Student: An arginine sits among the strands of this site, with an aspartate and a tyrosine nearby. The target is an HMA domain-containing protein from Thiodiazotropha, and the binder is a nanobody, numbered sequentially along its chain.

Target: MNKVNSQVKLFLVLFLLSLSVQGGSLPKLNIRWNCGACTHNAKVIPLIRQAYRAEAQSSGRSISSSETAEVEIIDFRQRNPGTRVMLGIMAGKDRLGLRITYKDLEYYTSDTSANAIQGMNHLCAAVGAETYQQLAWATK

Starting nanobody: QVQLQESGGGLVQPGGSLRLSCAASGSISSGYNLGWYRQPPGKQREWVATITDDGKTFYADSVKGRFAISRDNAKNTVYLQMNDLKPEDTAVYYCNAKRGRAQSWGQGTQVTVSS

Here is the predicted structure of the unmutated complex.
Amino acid sequence: MNKVNSQVKLFLVLFLLSLSVQGGSLPKLNIRWNCGACTHNAKVIPLIRQAYRAEAQSSGRSISSSETAEVEIIDFRQRNPGTRVMLGIMAGKDRLGLRITYKDLEYYTSDTSANAIQGMNHLCAAVGAETYQQLAWATK
Amino acid sequence: QVQLQESGGGLVQPGGSLRLSCAASGSISSGYNLGWYRQPPGKQREWVATITDDGKTFYADSVKGRFAISRDNAKNTVYLQMNDLKPEDTAVYYCNAKRGRAQSWGQGTQVTVSS
Repeated sequence: MNKVNSQVKLFLVLFLLSLSVQGGSLPKLNIRWNCGACTHNAKVIPLIRQAYRAEAQSSGRSISSSETAEVEIIDFRQRNPGTRVMLGIMAGKDRLGLRITYKDLEYYTSDTSANAIQGMNHLCAAVGAETYQQLAWATK
Repeated sequence: QVQLQESGGGLVQPGGSLRLSCAASGSISSGYNLGWYRQPPGKQREWVATITDDGKTFYADSVKGRFAISRDNAKNTVYLQMNDLKPEDTAVYYCNAKRGRAQSWGQGTQVTVSS
């Protein structure tokens, strides 16, 4: 039963607010392509940013309007279905890798997938969540 | 998830070389990006190098040209060749294996670069 009465809904809202983490603001992300000749996918940047923001929201952390972390997409490979079908194992894997720079800190995070059904959402969610973890640690 | 164990650390003079090894308890041939991180004394852990599952390599600016990461999937091992070592390379070096949101870390091996 997805319906809850008013008291349960109010309790859930108050409970979620009480889970807020006390910490400094997280930087916003300046995400840009820097992968050489790789083919860009216009959905990648918004999906990474969405995953980062979702992690900040679920952890009770705010995102600064003035602090910025630089995020470079330095490795990106997305197979098309025809190439995977024709080449099989030799077609390789989908991959997304980010270099994250904030102040003096430099991090790398990535994800890979051989399964085209997982799609770009899973790769972007993984690297977006890791970007959150690294920057949350750096801004304690 | 795989278990990782580093080896090959030690004391070396500036300008010297070391080769670190990281043995994995299971296959690293499919879907794992492998990497090396280091934690200098009193500082946060920082990225050093990454090798993708298809062999592409990336390096932090501070080690580019001096360090080389490689992998041997048949031996379930990743290596870090460190050349022209400098005192600022002194750190505990950690191996990392990542697939999706799951990642494994080794115990670390100490590298000390000192006269």

How do they meet?

Tutor: All the structures and outcomes here are computed rather than measured, so real binding may differ. That arginine, target R95, forms salt bridges with D53 and D54 in the binder's CDR2 and rests against binder T52. The tyrosine, target Y108, is covered by binder W47, T50 and F58, while CDR3 reaches target D111 and E130. This is our working design until a trial improves on it.

Student: How does the variant with T50I and T52S in CDR2 compare in affinity?

Tutor: It is predicted to fall far short of the working design. The threonines lie against target Y108 and R95. Isoleucine adds bulk and removes a hydroxyl, while serine gives up a methyl group. No reliable pose emerges, and neither swap can be singled out.

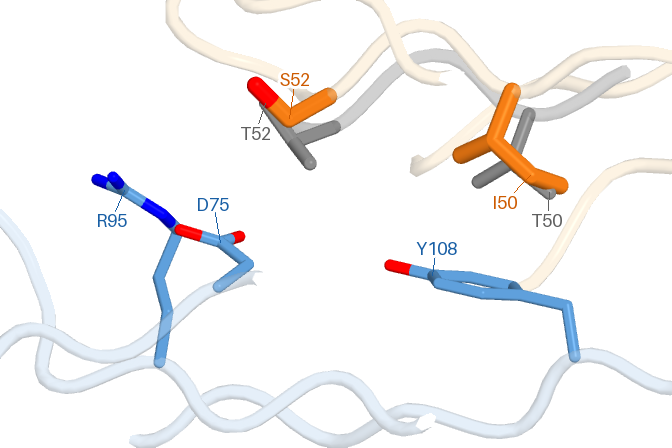
T50I and T52S near target D75, R95 and Y108, with old side chains gray, new ones orange and target residues blue. Each close-up shows one of several predicted models, with close polar atoms joined by dashes; the text counts only contacts that most of the models share.

Student: Is G100V with R101L, in CDR3, expected to enhance or reduce affinity?

Tutor: It is expected to reduce it. Valine keeps glycine's backbone hydrogen bond to target D111, adds one to T112 and packs against D111 and H122. Binder R101 only grazes the target, as does its replacement. The added contacts do not explain the loss, though binder K64 also ends up near the like charge of target R99.

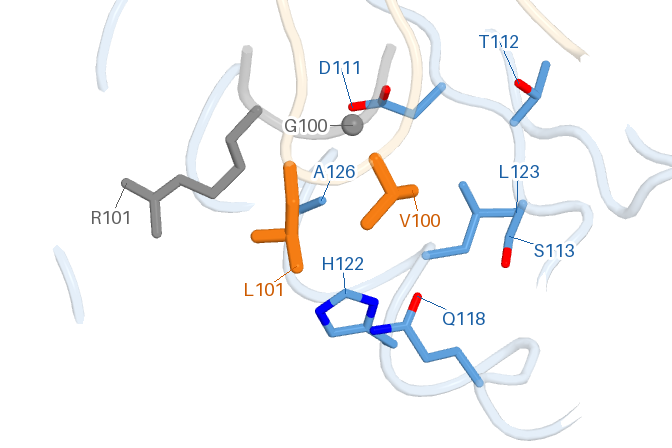
G100V and R101L near target D111, T112, H122 and A126.

Student: Does the variant with N33L and F58W bind less or more avidly?

Tutor: Far less avidly, by prediction. N33 in CDR1 hydrogen-bonds to target S110, which leucine's side chain cannot do. F58 in CDR2 fits against target I74, D75 and Y108, where tryptophan may be too large. Either could matter, but the variant cannot be placed with confidence.

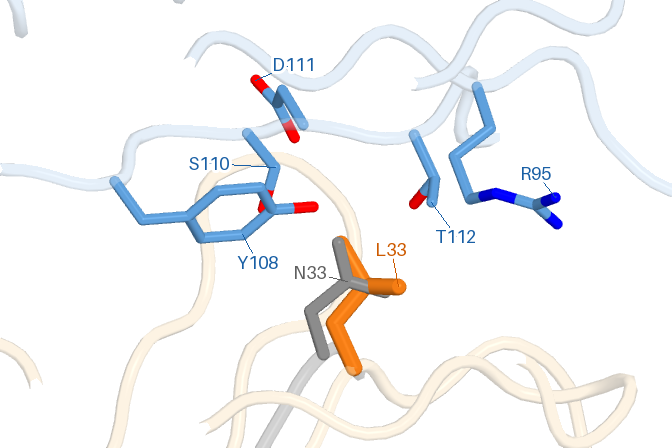
N33L near target R95, Y108, S110 and T112.

Student: Do T50W and T52E make this a weaker binder?

Tutor: Yes, a much weaker one in the model. Glutamate might seem a natural partner for target R95, but it would join the already acidic binder D53 and D54. Tryptophan may also overfill threonine's place against target Y108. Without a dependable pose, both ideas are conjecture.

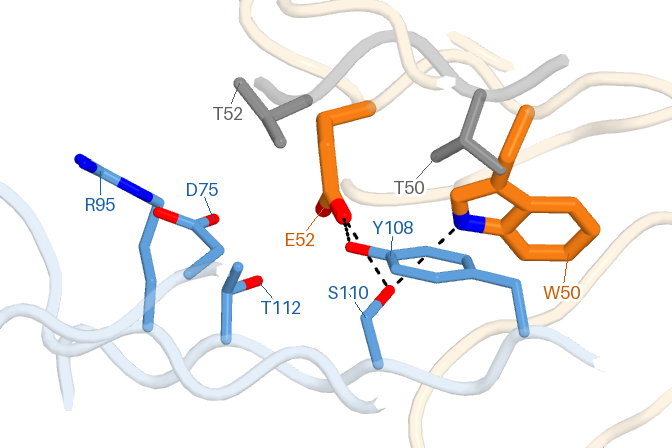
T50W and T52E near target D75, R95 and Y108.

Student: How does T52I alone compare with the working design?

Tutor: Its predicted affinity falls short. Isoleucine branches like threonine, but is larger and has no hydroxyl. The binding arrangement becomes uncertain, which suggests that the space beside target R95 prefers something small or polar.

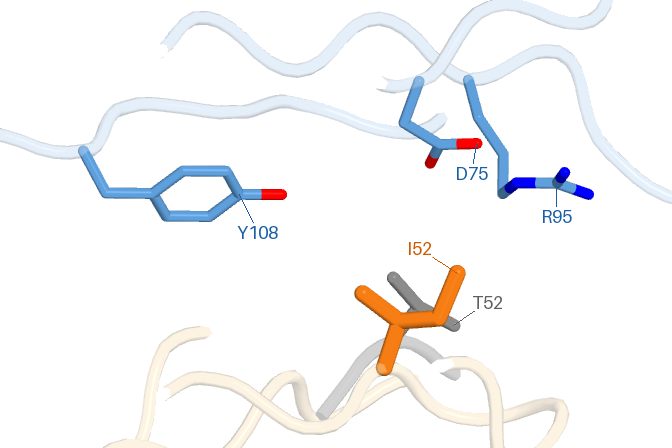
T52I near target D75, R95 and Y108.

Student: Is R99Y in the binder's CDR3 expected to be affinity-enhancing or affinity-reducing?

Tutor: Expected to be enhancing, so it enters the working design. The arginine only brushes target D111, and the tyrosine only brushes target T112, but binder R101 now settles against target H122. The benefit may be indirect, through how the loop sits.

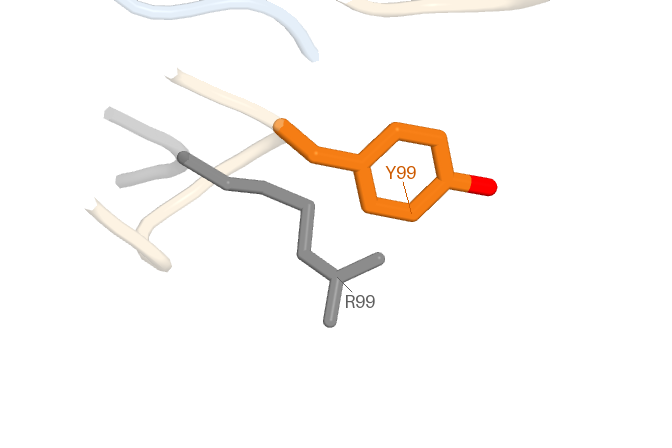
The binder's R99Y swap, with no target residue close enough to be drawn.

Student: With S30A in CDR1, does it bind less or more avidly?

Tutor: Less avidly, the model says. Serine makes glancing contact with target K93, and alanine has no lasting contact at all. The hydroxyl may help at this polar edge, though so light a touch explains little.

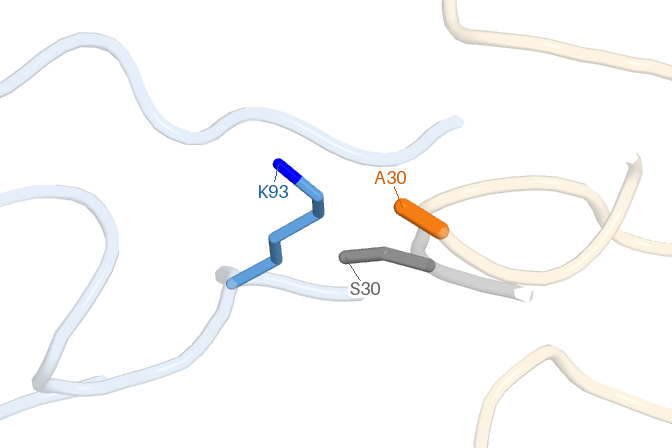
S30A near target K93.

Student: Does T52L weaken binding?

Tutor: Yes, the predicted binding is far weaker. Leucine lies against target D75 instead of R95. Binder D53 loses its salt bridge to target R95, binder D54 loses the one it has by now with target R77, and binder Y37 leaves target Y107. A new hydrogen bond from binder Q44 to the backbone of target W137 does not compensate. The larger side chain seems to unsettle the acidic loop.

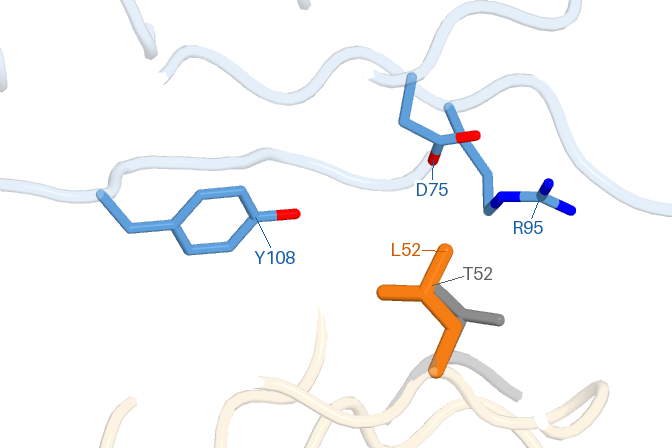
T52L near target D75, R95 and Y108.

Student: How does G31E in CDR1 compare in affinity?

Tutor: It is computed to fall short of the working design. Glycine skims target K93 and T112, while glutamate skims only K93, without forming a salt bridge. Binder D53 pairs with that lysine instead, and binder D54 loses target R77, apparently a poor exchange.

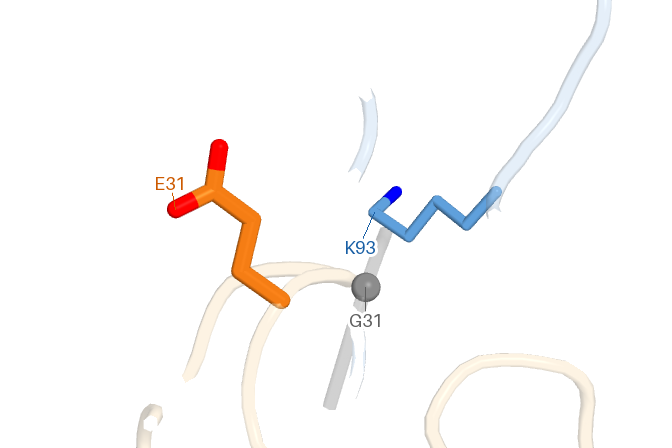
G31E near target K93.

Student: Should G31Y with D53L enhance or reduce affinity?

Tutor: The expectation is a reduction. Tyrosine hardly reaches target K93. Leucine packs against that lysine but cannot replace the aspartate's salt bridges to target R77 and R95, and binder D54 loses R77 too. Binder G100 gains a backbone hydrogen bond to target D111. The missing charge is a plausible cause, though this trial does not separate the swaps.

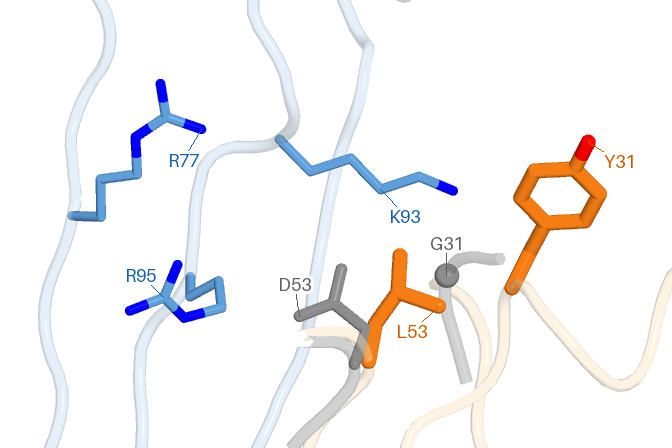
G31Y and D53L near target R77, K93 and R95.

Student: Does K98H in CDR3 make it bind less or more avidly?

Tutor: Less avidly, as modelled. Histidine keeps the hydrogen bond to the backbone of target S110 but loses the salt bridge with target E130. Being shorter and mostly uncharged, it is probably a poor substitute for lysine opposite that glutamate.

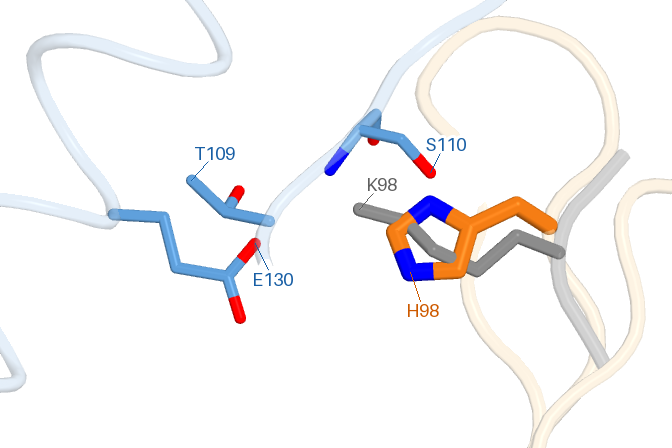
K98H near target T109, S110 and E130.

Student: Do T50S and Q103M give a weaker binder?

Tutor: Yes, it is predicted to be weaker. Serine still meets target Y108, and methionine in CDR3 grazes target Y107 as well as E130, which glutamine also grazes. Elsewhere, binder N33 gains a hydrogen bond to target T112, but binder D53 trades target R95 for K93 and binder R101 leaves target H122. Those losses may be the cost, and either swap could cause them.

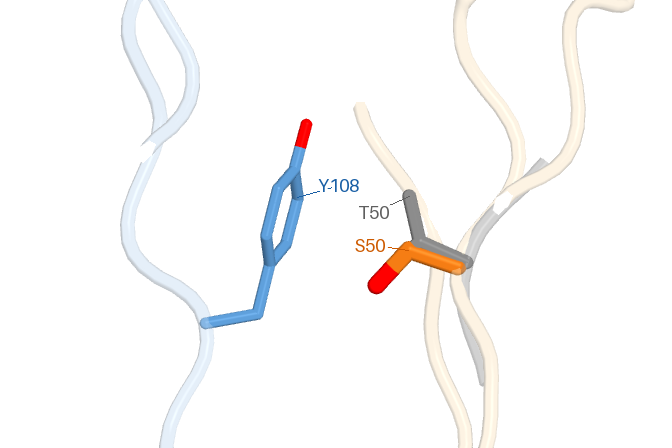
T50S near target Y108.

Student: How does D53F compare with the working design?

Tutor: It falls short in predicted affinity. The ring lies against target K93, R95 and T112, but the aspartate's salt bridges to target R77 and R95 disappear, along with binder D54's bridge to R77. Here the swap stands alone, so it is firmer evidence that this basic patch prefers negative charge to hydrophobic bulk.

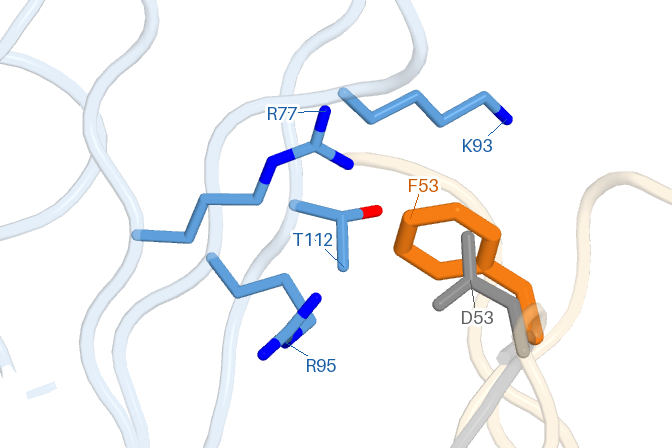
D53F near target R77, K93, R95 and T112.

Student: Is G100N expected to raise or lower affinity?

Tutor: Expected to raise it, and it joins R99Y in the working design. Glycine's backbone hydrogen-bonds to target T112. With asparagine, the backbone bonds to target D111 too and pairs with the backbone of T112, while the side chain reaches the backbone of target A114. Binder N33 and Y99 come to rest on target R95 and K93 respectively, though binder W47 leaves target R99. A small amide seems well suited to the exposed backbone here.

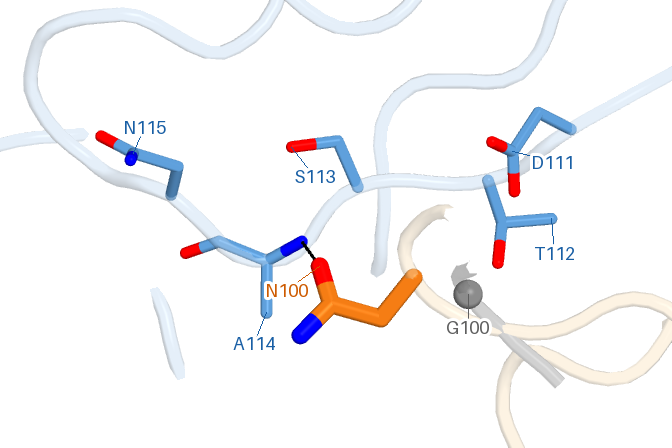
G100N near target D111, T112, S113 and A114.

Student: On this background, does T52L bind less or more avidly?

Tutor: Far less avidly again, by prediction. This time leucine stays against target R95, as threonine does. However, binder G31 loses its backbone hydrogen bond to target T112, binder N33 leaves target R95, and binder D53 loses its bridge to target R77. Both leucine trials suggest that bulk here disturbs neighbouring contacts.

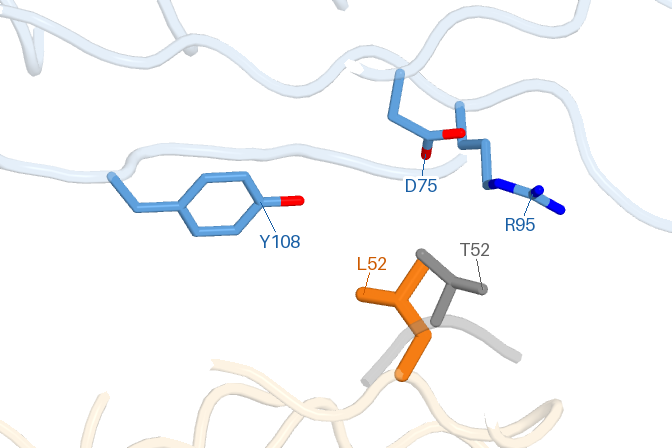
T52L beside target D75, R95 and Y108.

Student: Does G31F make it a weaker binder?

Tutor: Not weaker, just about equivalent in the model, so the working design keeps glycine. Phenylalanine finds no steady partner, and the backbone hydrogen bond to target T112 goes, as does the packing of binder N33 and Y99. The contacts do not explain why those losses cost so little.

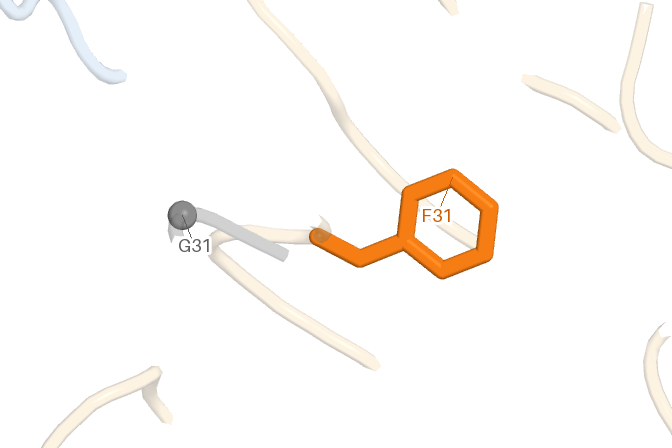
G31F, with the old binder laid onto the new pose and no target residue close enough to be drawn.

Student: How does T50V with T57I, both in CDR2, compare in affinity?

Tutor: It is predicted to outperform the working design, and both swaps are kept. Valine meets target Y108 as threonine does, with a similar shape but a methyl in place of the hydroxyl, which may suit the aromatic ring. Binder position 57 has no steady target contact before or after. In the framework, K43 gains a salt bridge with target D104, and binder W47 returns to target R99. Neither swap can take the credit alone.

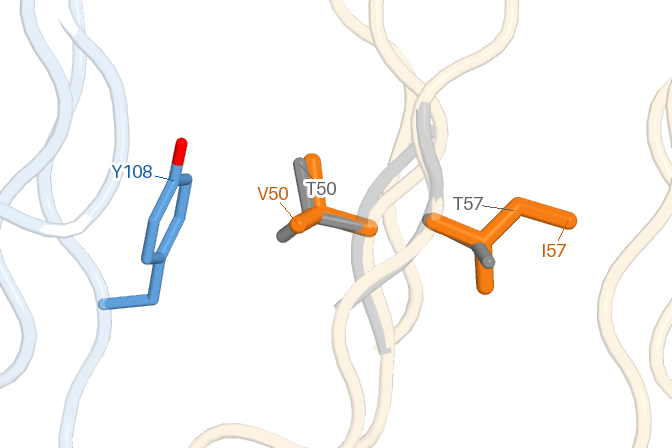
T50V and T57I, with target Y108.

Student: Which design comes out best overall?

Tutor: The one carrying T50V, T57I, R99Y and G100N. It is predicted to bind far better than the start, and its interface is modelled with confidence.

Final nanobody: QVQLQESGGGLVQPGGSLRLSCAASGSISSGYNLGWYRQPPGKQREWVAVITDDGKIFYADSVKGRFAISRDNAKNTVYLQMNDLKPEDTAVYYCNAKYNRAQSWGQGTQVTVSS

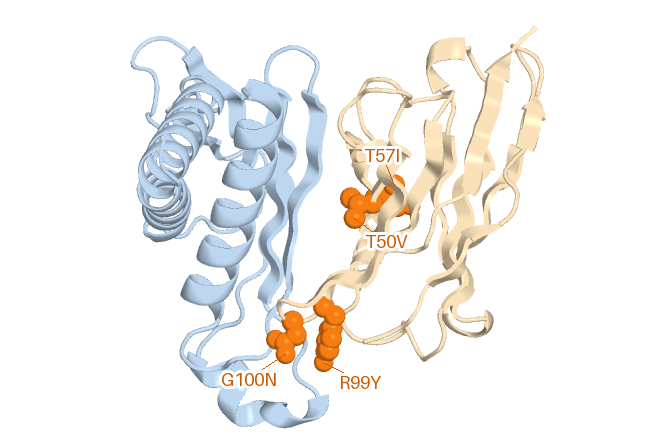
The whole final complex, with the target pale blue, the binder pale orange and the side chains that differ from the start as orange spheres.

Student: So what does this target want from a binder?

Tutor: The predictions favor matched charges around a packed centre. Binder D53 and D54 should stay acidic opposite target R77 and R95, and binder K98 positive opposite target E130. Binder K43, K56 and D61 add salt bridges to target D104, D75 and R99 respectively, though no trial varies them. At the centre, binder Y37, W47 and V50 cover the target strand around Y107 and Y108, binder F58 lies on target I74 and D75, and binder N33 hydrogen-bonds to target S110.

On the binder, they also favor threonine at 52 and a compact residue at 50, with valine supported only alongside T57I. CDR3 does best with tyrosine at 99, asparagine at 100 pairing its backbone with target T112, and arginine at 101 against target H122. They argue against larger hydrophobic side chains at binder position 52 and against trading salt bridges for nonpolar contact, and none of the larger residues tried at 31 brings a gain.